Antibody mutations at the helix and strand surface of PurS

This site asks a binder to handle two kinds of chemistry side by side: a helix bearing acidic and small polar groups, and strands that mix aromatic side chains with backbone hydrogen-bonding groups. Covering such a surface displaces water, so the polar groups that become buried need new partners. The target is PurS, a subunit of phosphoribosylformylglycinamidine synthase from Synechocystis sp.

Target sequence: MADSPVRPSMSHSYHCRIYVTLRPSVLDPAGTAVQSGLQQLGYDGVSQVRIGKYIELTLEAPDEATASQQLDTMCDQLLANTVIENYCFEITALEGAVTP

Starting antibody Fv: VH: EVQLVESGGGLVQPGGSLRLSCAASGFSFYLYTMNWVRQAPGKGLEWVGEIKTKARGYTTHYAESVKGRFTISRDDSKNSLYLQMNSLKTEDTAVYYCAREINPHIRETDPDEREGPWGQGTTVTVSS VL: DIVMTQTPLSLSVTPGQPASISCKSSQSLEFMPGIYLLNWVLQKPGQSPQRLIYEASNRASGVPDRFSGSGSGTDFTLKISRVEAEDVGVYYCMQYLDLMTFGQGTKLEIK

All structures and effects here come from comparing computed models of the complex, and none is measured. Antibody residues carry H: for the heavy chain or L: for the light chain and are numbered sequentially along each; target residues have no prefix. Each round is compared with the reference, the best design up to that point.

1. Y to F at position H:30 is predicted to stabilize the complex. In CDR-H1, the tyrosine only grazes T66, whereas phenylalanine lies against A65 and Q69 on the helix. Losing the hydroxyl probably lets the ring settle there without burying a polar group. H:L31 also reaches S68 and H:R56 hydrogen-bonds to Y87, although H:N103 loses its bond to D72. This variant becomes the reference.

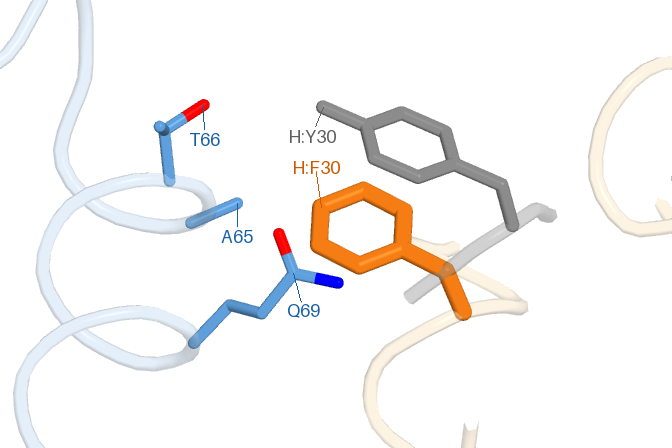
Y to F at H:30 beside A65, T66 and Q69, with the old side chain gray, the new one orange and target residues blue. These views use one predicted model apiece and draw its polar contacts as dashes; the text counts only contacts that most of the models share.

2. With F to Y at position H:30 and A to R at position H:55, predicted affinity decreases. Alanine in CDR-H2 simply touches T73; arginine adds a hydrogen bond to it and a salt bridge to D76. However, neighboring H:R56 loses its salt bridge to D72, and the tyrosine gives up A65 and Q69. Undoing round 1 could account for the loss, so the arginine's own effect is unclear. Neither mutation is kept.

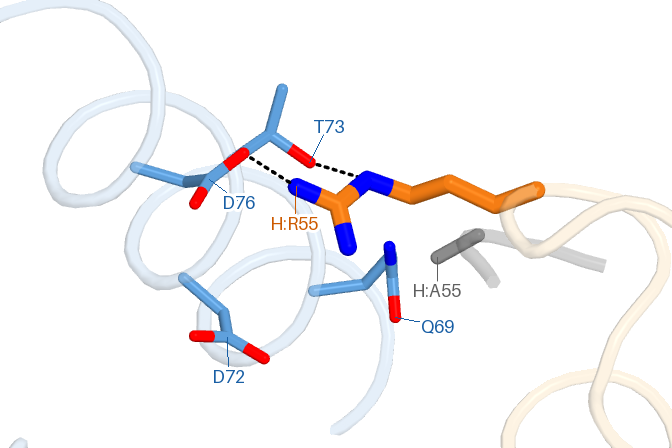
A to R at H:55 near Q69, D72, T73 and D76, with the old binder superimposed on the new pose.

3. P to I at position H:104 and E to M at position H:108 have a slightly negative predicted effect. Both sit in CDR-H3, where either residue at H:104 only skims C88. Methionine removes a negative charge near E64 and touches E90, which looks favorable, so the contacts do not explain the decline. Losing proline's rigidity may contribute. The reference stands.

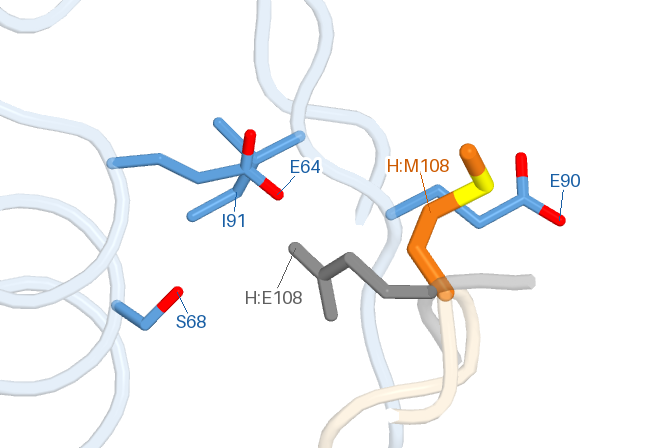
E to M at H:108, shown with E64, S68, E90 and I91.

4. H to M at position H:105 is predicted to destabilize the complex strongly. Methionine preserves the contact with Y87 and the backbone pairing with F89, but lacks histidine's hydrogen bond to the Y87 backbone. That difference alone need not explain so large a loss; holding a flexible side chain against the strand may also be costly. Histidine stays.

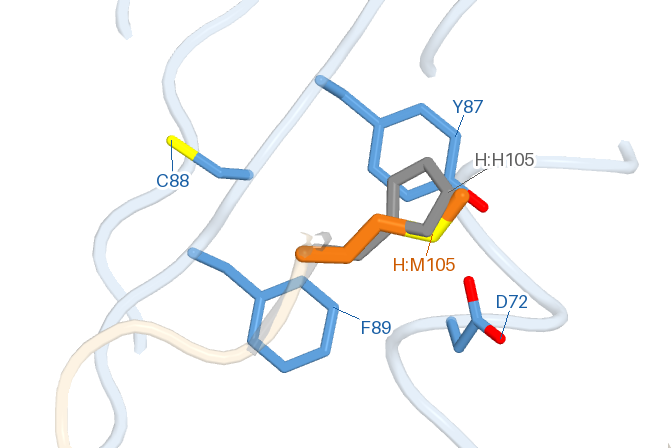
H to M at H:105 among D72, Y87, C88 and F89.

5. After S to L at position H:28 and I to L at position H:106, predicted affinity is much lower. Locally little changes, as H:28 still brushes A65 and H:106 still rests on F89. Elsewhere, H:F30 loses A65 and Q69 and H:L31 loses S68, while polar links to D72 and D76 appear. A disturbed CDR-H1 fit is a plausible cause, but neither mutation can be singled out, and both are dropped.

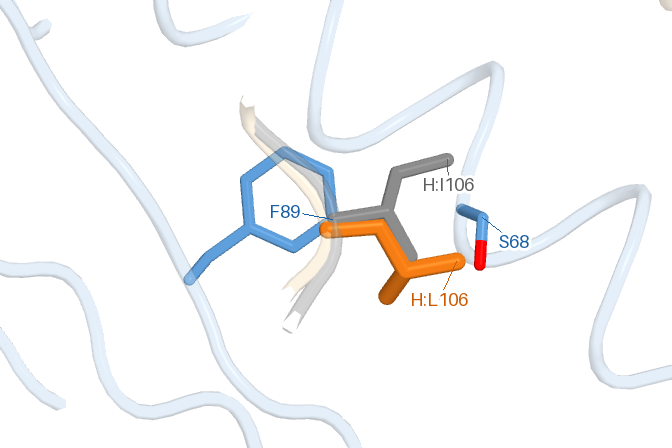
I to L at H:106 next to S68 and F89.

6. H to I at position H:105 is predicted to be tolerated, with essentially no change. Isoleucine gives up the hydrogen bond to the Y87 backbone, keeps the backbone pairing with F89, and leans against both Y87 and F89. The bond also lost in round 4 therefore seems dispensable, perhaps because a compact, branched side chain compensates where methionine cannot. The reference retains histidine.

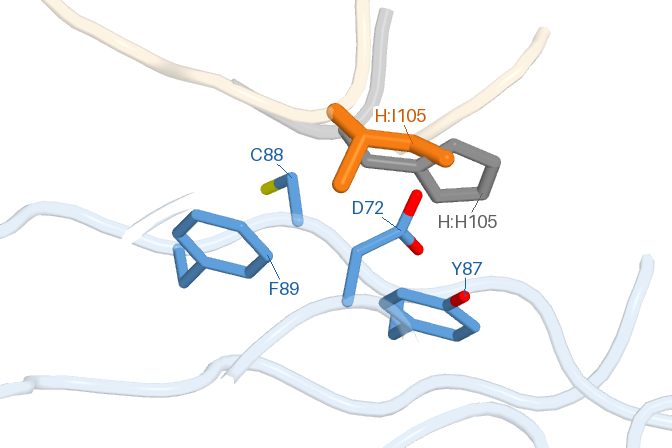
H to I at H:105, with D72, Y87, C88 and F89 drawn.

7. F to Y at position H:30 with M to W at position L:32 is predicted to be very damaging. The tyrosine again withdraws from A65 and Q69, and H:R56 loses its bond to Y87. In CDR-L1, tryptophan covers the same residues as methionine (Y19, T21, N86, Y87 and C88), but L:E30 leaves P24. The larger ring may crowd this loop, though its share of the loss is not isolated. The pair is discarded.

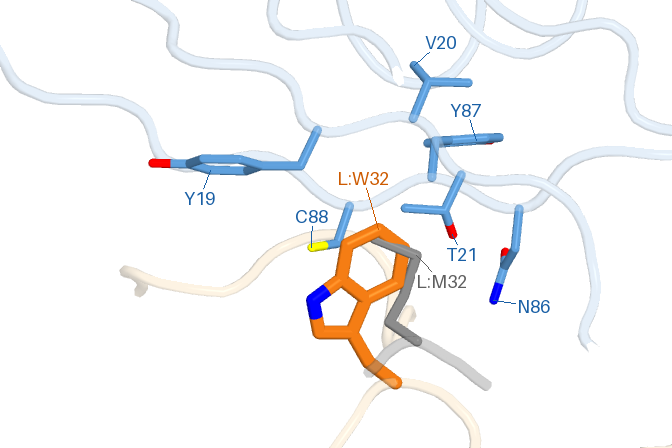
M to W at L:32 facing Y19, V20, T21, N86, Y87 and C88.

8. F to N at position H:30 lowers predicted affinity. Asparagine abandons A65 and Q69 for A2, and H:D76 forms backbone hydrogen bonds with M1 and A2 at the target's N-terminus. Meanwhile H:L31 loses A65 and S68. Contacts with a probably mobile chain end seem a poor exchange for nonpolar contact with the helix, and phenylalanine remains.

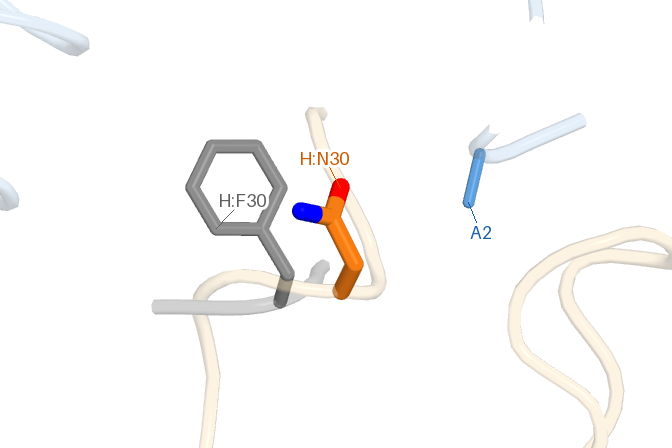
F to N at H:30 near A2, with the old binder overlaid on the new pose.

9. For H to I at position H:105 plus F to I at position L:31, the predicted effect is strongly negative. H:I105 makes the same contacts as in round 6, and L:I31 retains phenylalanine's contact and backbone hydrogen bond with N86. Its neighbors suffer, with L:E30 losing P24 and L:P33 losing T21. Since H:I105 alone is neutral, suspicion falls on the light-chain mutation or the combination. Neither is carried forward.

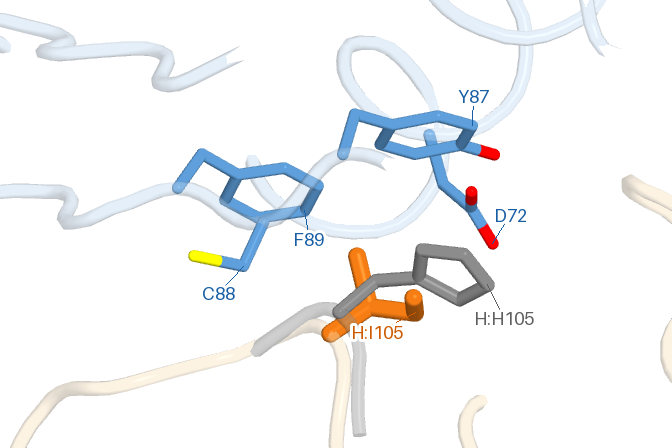
H to I at H:105 alongside D72, Y87, C88 and F89.

10. F to H at position H:30 and E to I at position L:30 are predicted to destabilize the complex. Histidine scarcely reaches Q69, where phenylalanine covers both it and A65, and isoleucine has only a faint version of glutamate's contact with P24. Both loops appear to loosen, so either mutation could be responsible. The reference is unchanged.

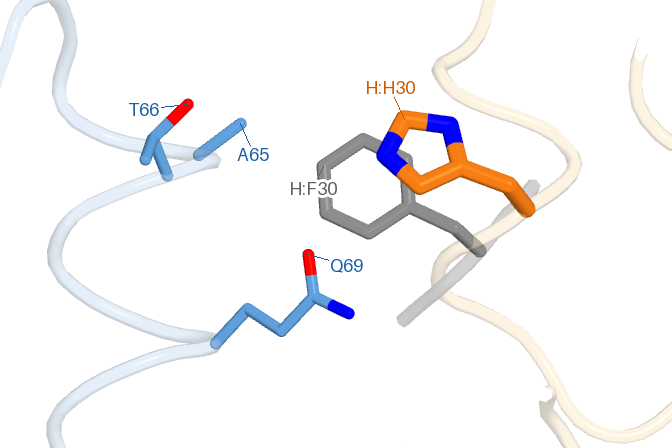
F to H at H:30 beside A65, T66 and Q69.

11. With R to A at position H:56, predicted affinity decreases sharply. Arginine forms a salt bridge with D72, lies against D76 and hydrogen-bonds to Y87; alanine makes no lasting contact. H:F30 also comes away from the helix. The long, positive side chain appears to anchor the binder across helix and strand, and it stays.

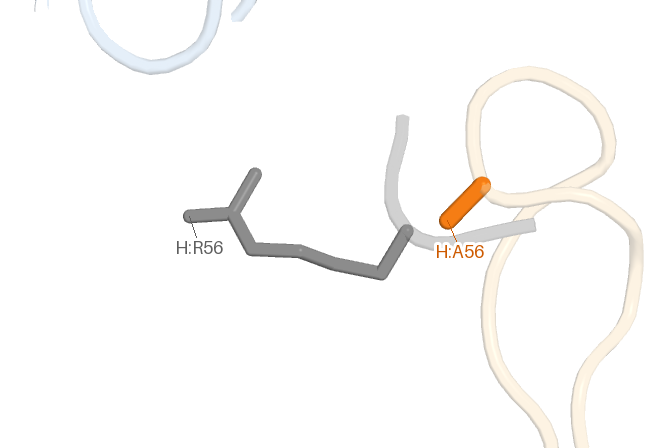
R to A at H:56, with the old binder superimposed on the new pose and no target residue near enough to draw.

12. E to N at position H:108 together with T to L at position H:109 is predicted to be advantageous. Glutamate sits near the like-charged E64, whereas neutral asparagine touches E90 and hydrogen-bonds to the I91 backbone. Trading repulsion for a hydrogen bond is a reasonable explanation. H:109 has no stable target contact before or after, but could influence the loop's shape, so the credit belongs to the pair. Both enter the reference.

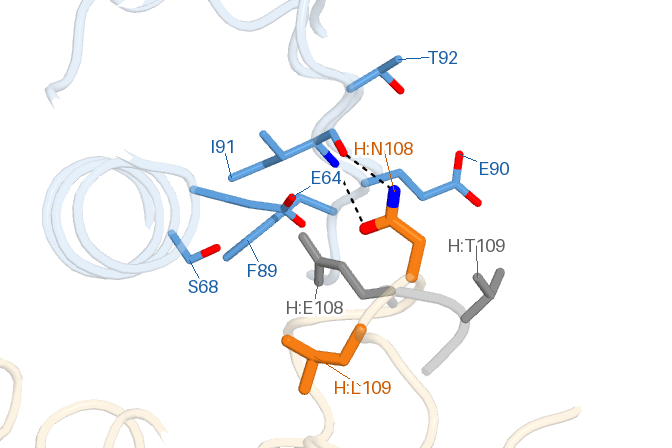
E to N at H:108 and T to L at H:109, with E64, S68 and F89 through T92.

13. T to Y at position H:53 and N to R at position H:108 leave predicted affinity about the same. Tyrosine hydrogen-bonds to D72 from a previously unengaged position. Arginine exchanges asparagine's E90 and I91 contacts for a salt bridge to E64 and a hydrogen bond to S68, while H:R56 loses its contact with D76. Gains and losses may cancel, and the pair is not adopted.

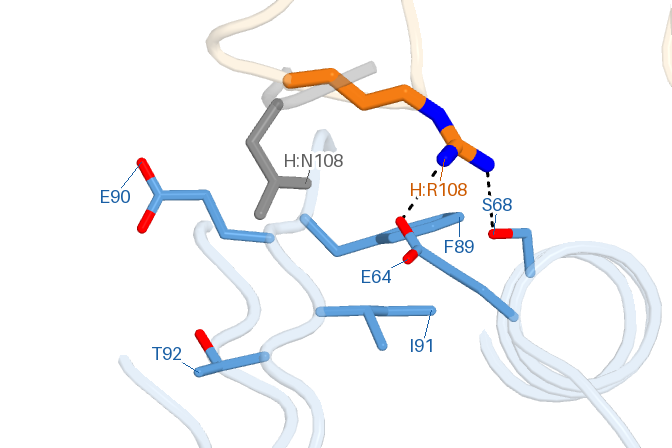
N to R at H:108 among E64, S68 and F89 through T92.

14. A to T at position H:55 gives slightly higher predicted affinity. In this reference, alanine only brushes T73 and D76. Threonine fits against D72 and T73 and hydrogen-bonds to the latter, suggesting that a small polar group suits this part of the helix. H:R56 no longer rests on D76, which may limit the gain. Threonine is carried forward.

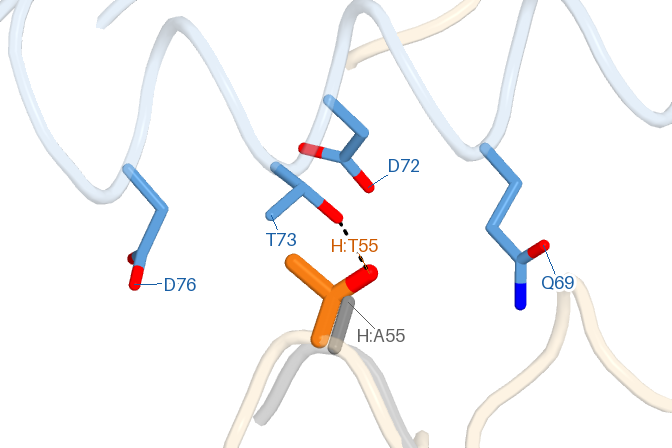
A to T at H:55 facing Q69, D72, T73 and D76.

15. Y to D at position H:32 and R to A at position H:114 are predicted to stabilize the complex slightly. Neither position contacts the target consistently, before or after, so any effect is presumably indirect. H:N103 regains its hydrogen bond to D72, and H:N108 gains one to E64 while leaving E90. The two mutations cannot be separated, and both join the reference.

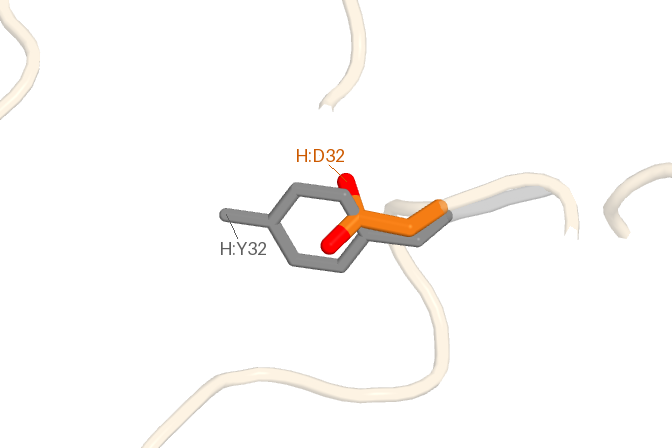
Y to D at H:32, with no target residue close enough to show.

16. F to W at position L:31 has a negative predicted effect. Tryptophan keeps the backbone hydrogen bond to N86 and spreads over N86, Y87 and C88, but both L:M32 and L:P33 lose T21. As in round 9, replacing phenylalanine seems to unseat its neighbors in CDR-L1. The mutation is not kept.

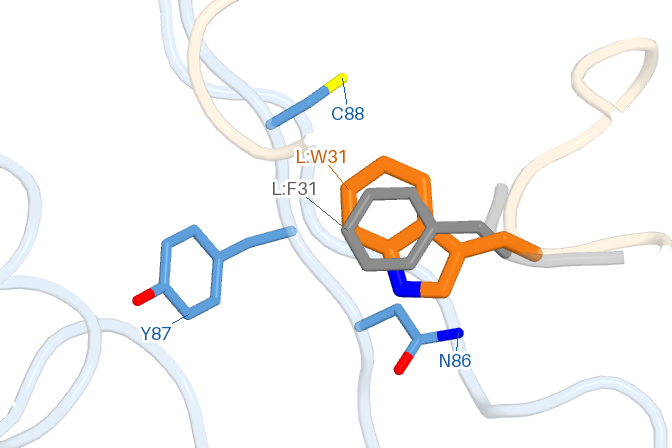
F to W at L:31 against N86, Y87 and C88.

The best design overall is that of round 15, which carries H:F30, H:D32, H:T55, H:N108, H:L109 and H:A114 with the original light chain. Its predicted affinity is much higher than the start's, and its interface is modelled with confidence.

Final sequence: VH: EVQLVESGGGLVQPGGSLRLSCAASGFSFFLDTMNWVRQAPGKGLEWVGEIKTKTRGYTTHYAESVKGRFTISRDDSKNSLYLQMNSLKTEDTAVYYCAREINPHIRNLDPDEAEGPWGQGTTVTVSS VL: DIVMTQTPLSLSVTPGQPASISCKSSQSLEFMPGIYLLNWVLQKPGQSPQRLIYEASNRASGVPDRFSGSGSGTDFTLKISRVEAEDVGVYYCMQYLDLMTFGQGTKLEIK

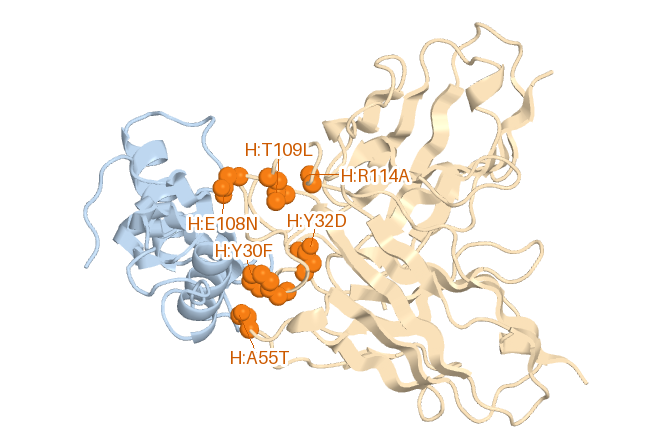
The whole final complex, with the target pale blue, the binder pale orange and side chains that differ from the start as orange spheres.

Along the helix, the predictions favor a nonpolar ring at H:30 against A65 and Q69, supported by H:L31. They also favor a small hydrogen-bonding residue at H:55 for T73 and, especially, arginine at H:56 to engage D72, D76 and Y87. Along the strands, H:105 and H:R107 pair their backbones with F89, and H:105 accepts histidine or isoleucine. Near E64 and I91, neutral polar H:N108, in company with H:L109, is preferred to the original glutamate. CDR-L1 fares best as it starts, with L:F31 at N86 and L:M32 spanning the patch around Y19, T21 and C88.

The predictions argue against polar replacements at H:30, methionine at H:105, truncating H:R56 and enlarging L:F31. On this surface, an added contact is expected to help little if it pulls neighboring residues off the target.